Side-chain swaps in a minibinder against a bacterial DUF305 protein

The target was a bacterial DUF305 domain-containing protein.

Target sequence: MKTIAIMTAALFAAAPALAQQTGHQGMDHQGMNHAGMMQPSAANPYGPDMMKMHERMMAAKGADAGETWIRQMIEHHRGAITMSQTALRSTRNAEIRREAQKTIDSQNREIATLNAMLRKMGKNPQ

Starting binder: MYTEKQKEVIKNRALLEAYFAITPGIRKLLTLIVKEVLKEYGIDYEDYKKEAKKVLKEYFKNQ

Co-folded model of the target and the binder:
């Protein structure tokens, strides 16, 4: 669990924003377009959600590192909402459905908080 | 030991957990989603945890 969390932080913190500035160098077609493993299926309905979140995070930027982080976190939270909505459509398991709804509710509140931070900085919400 | 389909399931769920690991409060949801599909495909959860670490290390080592 700790190893997974550390790897996620590295994914979000470093490569994609810099690679975006240098064209297709980072997670290019070979990495992201091994995307046959990310295509939607009954066994993996979440592939499109992960891809869309990644794309939106890479496009999210602000005037400085702090604003950029907030905007990237908003898109990550929206991705968590989308993934949870997919879970609601993909399973009848009552416990999974309850946890998915709790995630949707909490992430909506977190997005409101992150947008309030942007407004306090004099920035448009995302 | 595991079929190619089972290996695909392991990889896809390892990535899902990695992409959303930092979302506050989501770990219970992720664990439940993972266990449901592992049960459906006959994959042991302890095996999955070991293999997921290997998959993620390989996936991210070229960052």

All structures and binding changes described here were computed, not measured.

The first variant of the binder carried V9→Y + F20→W + L29→K. In helix 1, V9 had grazed target A43, and F20 had nestled among target M50, M53, G79, A80 and M83. In helix 2, L29 had rested on target E99, A100 and T103. The variant looked like a far worse binder in prediction than the running best, then the starting design. It could not be placed reliably, perhaps because tryptophan crowded the pocket or lysine brought charge into a packed site.

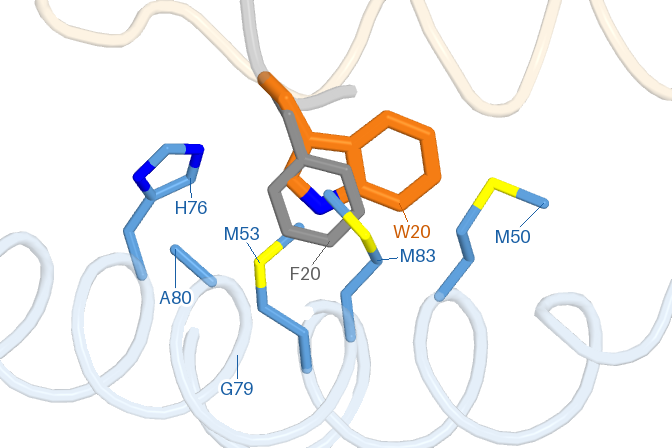
F20→W laid onto the earlier pose near target M50, M53 and M83, with the old side chain gray, the new one orange and target residues blue. Only one of the repeated predictions is pictured each time, with dashes for its possible hydrogen bonds; the description keeps to bonds found in a majority of the models.

In A21→L + T23→F + Y59→L, the binder's A21 had touched target I4 and A5, its loop residue T23 had met target Q107, and Y59 in helix 3 had lacked a regular partner. With these swaps, the predicted interaction was far weaker than that of the running best. No dependable pose emerged. There may have been too little room for larger side chains around the end of helix 1.

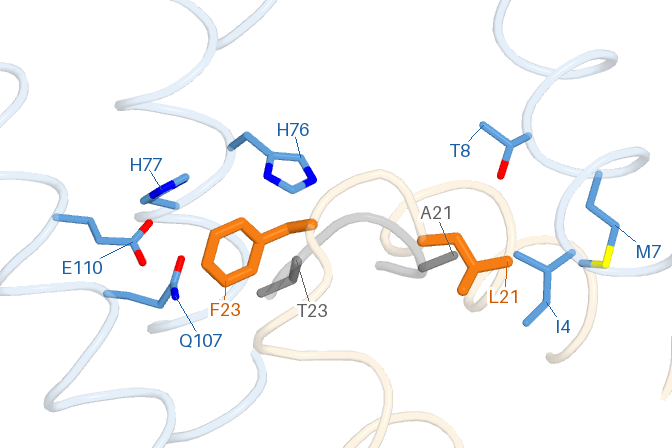
T23→F and A21→L, with target I4, T8, H76 and Q107.

N12→V + R13→T + F60→V changed helices 1 and 3. N12 had lain against target N44, while R13 had hydrogen-bonded to target N44 and the A43 backbone and leaned on Y46. F60 had covered target M7 and L11. This variant was predicted to be a worse binder than the running best. V12 met target M37, T13 only brushed target N44, and V60 touched target A10. Losing the arginine's hydrogen bonds plausibly outweighed some new packing by helix 2, although that swap was not tested alone.

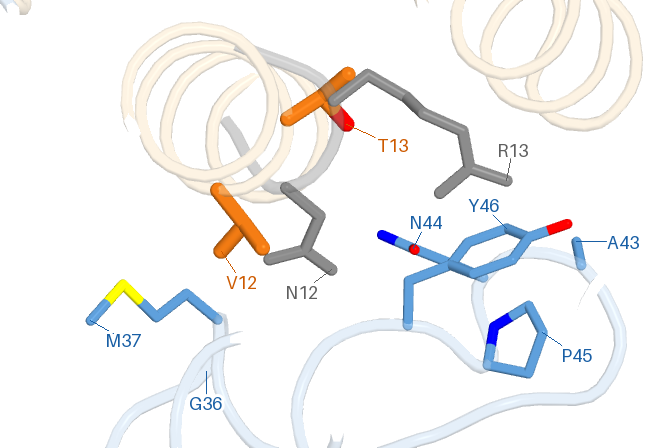
N12→V and R13→T, with target M37, A43, N44 and Y46.

L16→F replaced a helix 1 leucine seated against target Y46 and M50. Its computed effect on binding was strongly unfavorable. The ring kept both partners and reached target M83, but the binder shifted. Despite new hydrogen bonds elsewhere, N12 left target N44, and R13 lost its hold on target A43 and Y46. The larger side chain probably pushed the helix out of its seat.

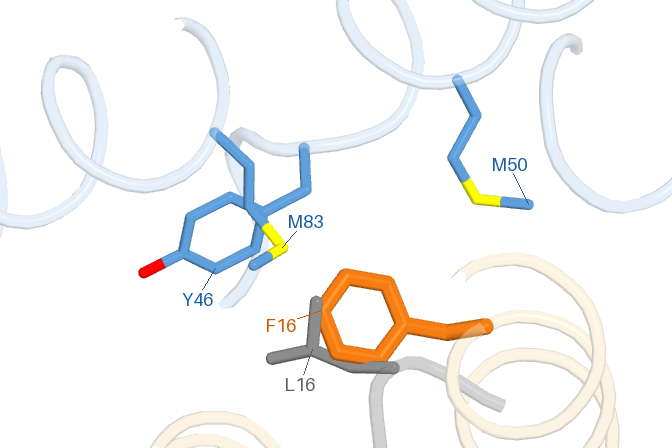
L16→F, with target Y46, M50 and M83.

Next came K11→E + R13→Y + I22→A. K11 had made no lasting contact, R13 had held target A43, N44 and Y46, and I22 in the loop had touched target T8, F12, M73 and H76. In the model, this looked like a better binder, and it became the running best. Y13 kept the hydrogen bond to the target's A43 backbone and lay across A43, N44 and Y46, suggesting that a ring with a hydroxyl suited this patch. E11 skimmed target M32, and A22 had no steady partner. In the shifted pose, binder L30, I33 and Y59 gained target M83, I96 and M32, respectively.

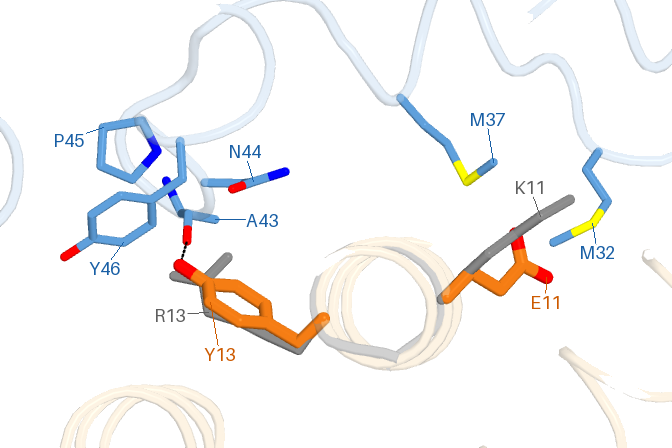
R13→Y and K11→E near target M32, A43, N44 and Y46, with the old binder laid onto the new pose.

E11→K + A22→I + V34→T reversed two of those swaps and altered helix 2. Of the outgoing residues, only E11 had reached the target, lightly, at M32. The modelled interaction roughly matched that of the running best, which was kept. I22 regained target M73 and H76, while K11 and T34 stayed clear. Since Y13 remained, it was the likeliest source of the earlier gain, provided V34→T had little effect.

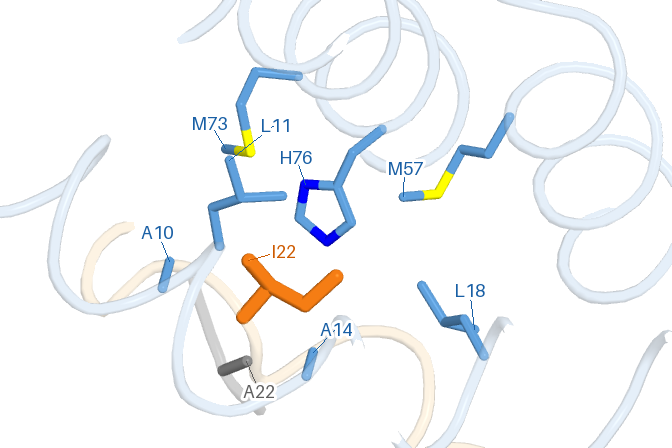
A22→I, with target L11, M57, M73 and H76.

Y19→F removed the hydroxyl from a helix 1 ring lying against target M27, M50, M53 and H54. The variant was predicted to be about as good a binder as the running best and was not adopted. F19 kept all those partners but M27, along with its backbone hydrogen bond to target H76, so the ring seemed to matter more than the hydroxyl.

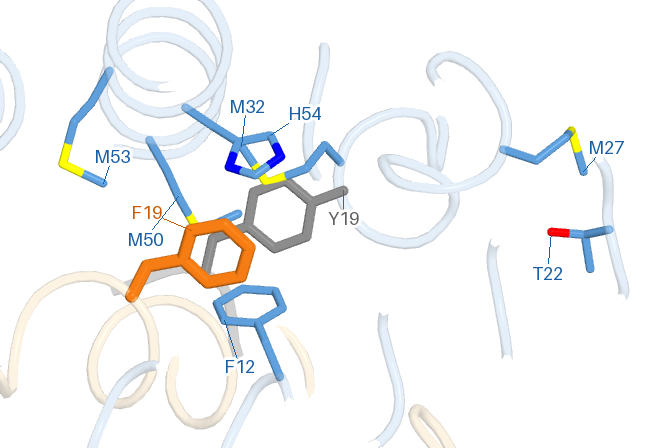
Y19→F, with target M27, M50, M53 and H54.

F60→W enlarged a helix 3 residue that by then had no consistent target contact. The predicted effect on binding was essentially null, and F60 stayed. The tryptophan only grazed target M27, apparently too peripheral to make use of its extra surface.

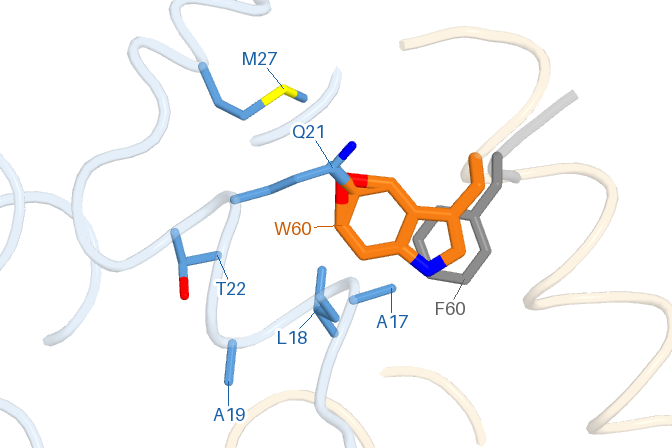
F60→W, with target L18, Q21 and M27.

Q63→E made the binder's C-terminal side chain acidic, where glutamine had lightly touched target H29. The variant looked neither better nor worse than the running best in prediction and was set aside. The pose moved, with E63 brushing target P16 and binder Y19 meeting target L18. Such a loosely engaged terminus probably contributed little.

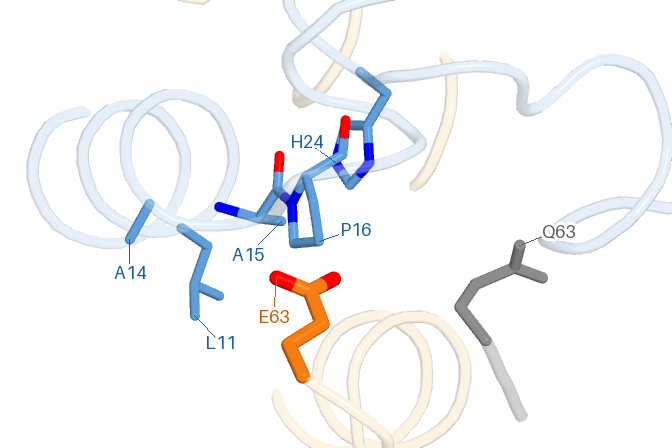
Q63→E near target A15, P16 and H24, with the old binder laid onto the new pose.

I26→K changed a loop residue tucked against target A80, M83 and T103. Carrying it, the binder formed a weaker predicted interaction than the running best did. K26 kept target A80 and hydrogen-bonded to H76, but gave up the other partners. The new bond likely failed to repay the lost packing and the cost of a charge on a largely nonpolar surface.

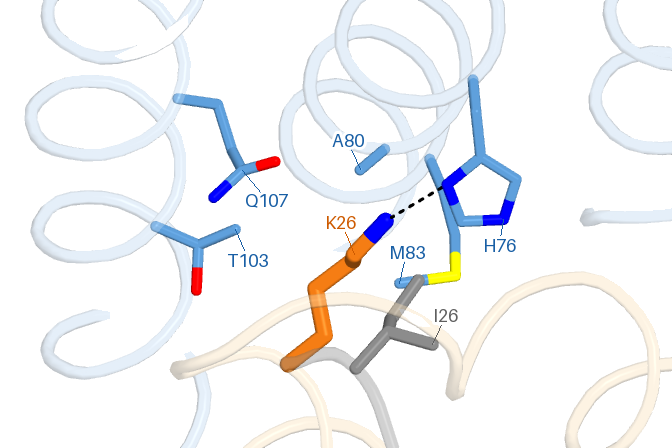
I26→K, with target H76, A80, M83 and T103.

In E11→V + L15→F + L32→N, E11 had skimmed target M32, L15 had rested on target M37, and L32 in helix 2 had lain along target E95, I96 and E99. This was computed to be a far worse binder than the running best. With no trustworthy pose, contacts could not explain why. Asparagine may have been too short and polar to replace the leucine, or F15 too bulky.

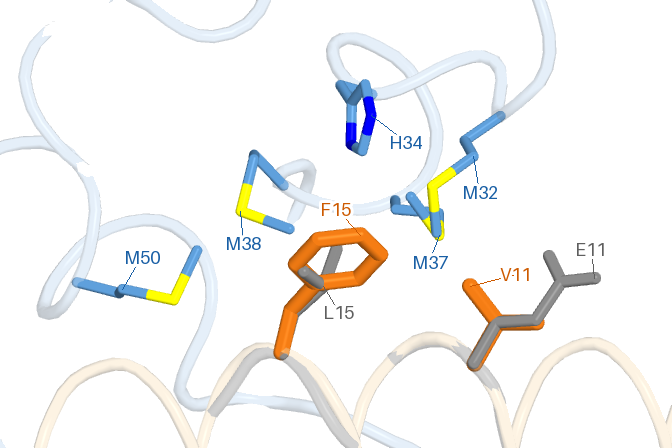
L15→F and E11→V laid onto the earlier pose near target M32, H34 and M37.

L16→W + L30→I altered two binder leucines, the first touching target Y46, M50 and M83, the second touching M83 from helix 2. The expected effect on binding was unfavorable. W16 lost target M50, I30 came away from the target, and binder Y59 lost target M32. As with phenylalanine, a large ring seemed to fit position 16 poorly, though the differently branched I30 may have shared the cost.

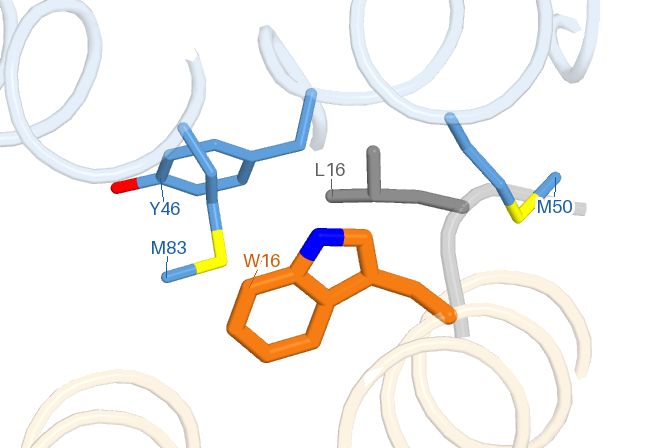
L16→W, with target Y46, M50 and M83.

I26→P again replaced the loop isoleucine beside target A80, M83 and T103. The variant looked like a better binder in the model and became the running best. P26 touched target A80, T103 and Q107. As the pose shifted, binder Y19 and E36 gained hydrogen bonds to target H54 and N93, respectively, while binder T23 lost its bond to target H76. Unlike lysine, proline brought no charge, and it may have stiffened the loop in a useful shape.

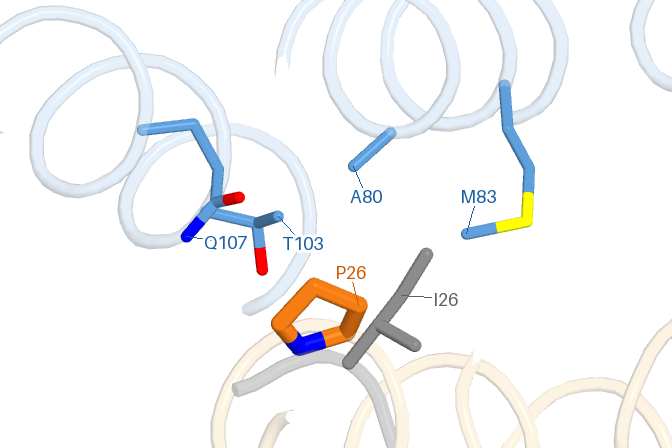
I26→P, with target A80, M83, T103 and Q107.

Y19→W + L29→E + F60→E involved all three helices. Y19 had contacted target L18, M50, M53, H54 and H76, L29 had sat against target S84, E99 and A100, and F60 had lacked a steady partner. The predicted interaction was far weaker than that of the running best, with no reliable placement. Repulsion between binder E29 and target E99 was one plausible cause, and crowding by W19 another.

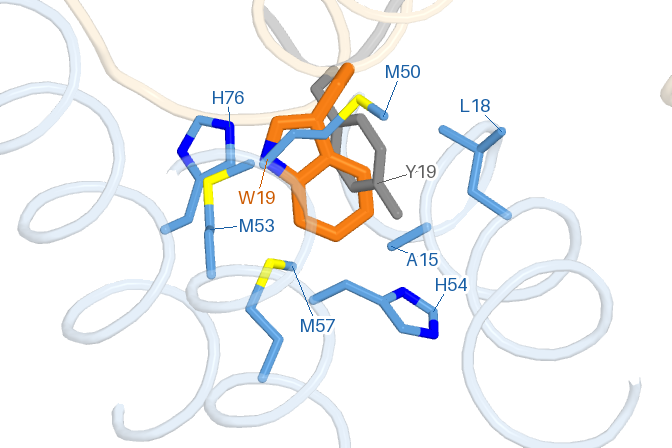
Y19→W laid onto the earlier pose near target M50, M53, H54 and H76.

L16→F + L32→Y put rings where L16 had met target Y46, M50 and M83 and L32 had met target E95 and E99. The variant was predicted to bind far worse than the running best, and its position on the target was uncertain. L16→F had already been costly alone, so little could be concluded about Y32.

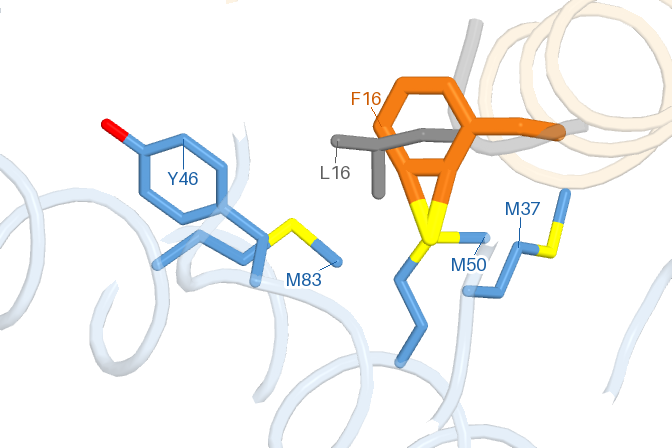
L16→F, with target M37, Y46, M50 and M83.

In N12→D + A21→G, both in helix 1, N12 had touched target N44, while A21 no longer had a regular partner. The computed effect on binding was favorable, making this the running best. D12 hydrogen-bonded to target N44 and also reached M37, and G21 stayed clear. The binder resettled, with F20 trading target H76 for D49, M50 and G79, though Y19 lost its bond to target H54. A carboxylate readily accepts hydrogen bonds from an amide, which may explain the gain, but glycine's flexibility could also have helped.

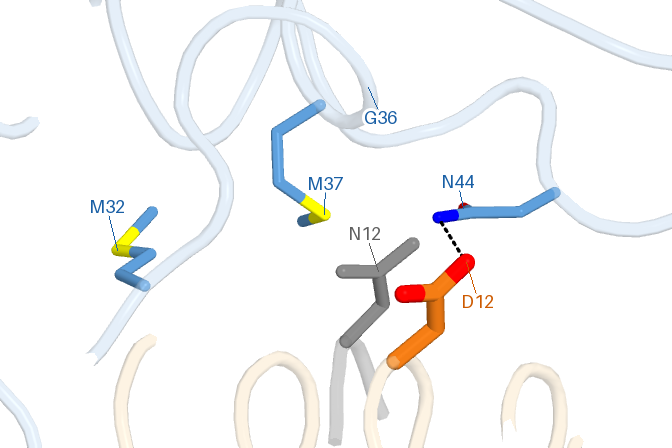
N12→D, with target M32, G36, M37 and N44.

K28→H + L29→Q changed neighbors in helix 2. K28 had formed a salt bridge with target E99 while lying near the like-charged K102, and L29 had fitted among target M83, S84, E99, A100 and T103. The modelled interaction was far weaker than that of the running best, and no convincing pose appeared. Losing the salt bridge, making a packed position polar, or both could have been responsible.

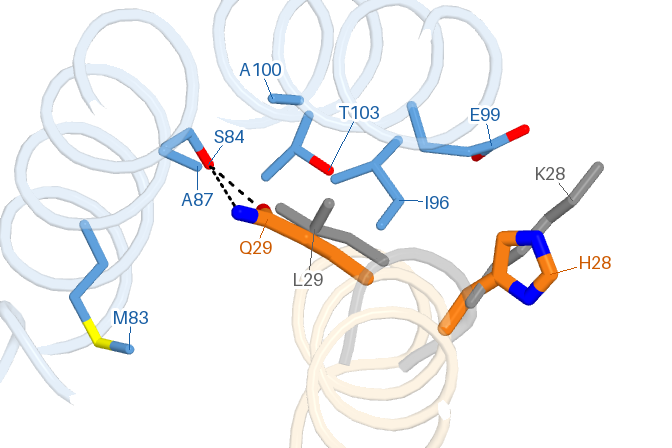
L29→Q and K28→H, with target M83, S84, E99, A100 and T103.

The best design overall carried K11→E + N12→D + R13→Y + A21→G + I22→A + I26→P. It was predicted to bind far better than the start, with a confidently modelled interface.

Final binder: MYTEKQKEVIEDYALLEAYFGATPGPRKLLTLIVKEVLKEYGIDYEDYKKEAKKVLKEYFKNQ

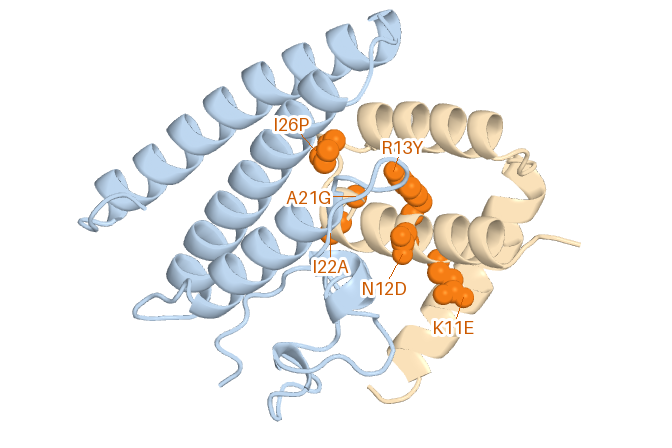
The whole final complex, with the target pale blue, the binder pale orange and side chains that differ from the start as orange spheres.

Against this target, the predictions favored a hydrophobic core with polar anchors at its edges. On binder helix 1, that meant leucine at 16 and phenyl-sized rings at 19 and 20, covering target Y46, M50, M53 and M83, with the hydroxyl at 19 dispensable. Aspartate at 12 and tyrosine at 13 supplied hydrogen bonds to target N44 and A43, though each arrived alongside other swaps. Proline at 26 was the only gain traced to a single swap. On helix 2, the favored design kept L29, L30, L32 and I33 against the target surface around M83, I96 and A100, flanked by K28 pairing with target E99 and E36 bonding to target T91 and N93. Single swaps at binder positions 60 and 63 made little difference.

The predictions disfavored aromatic residues at binder position 16 and lysine at 26. They also argued against polar or charged residues at 29, replacing L32, and tryptophan at 19 or 20, although those warnings rested only on combined swaps.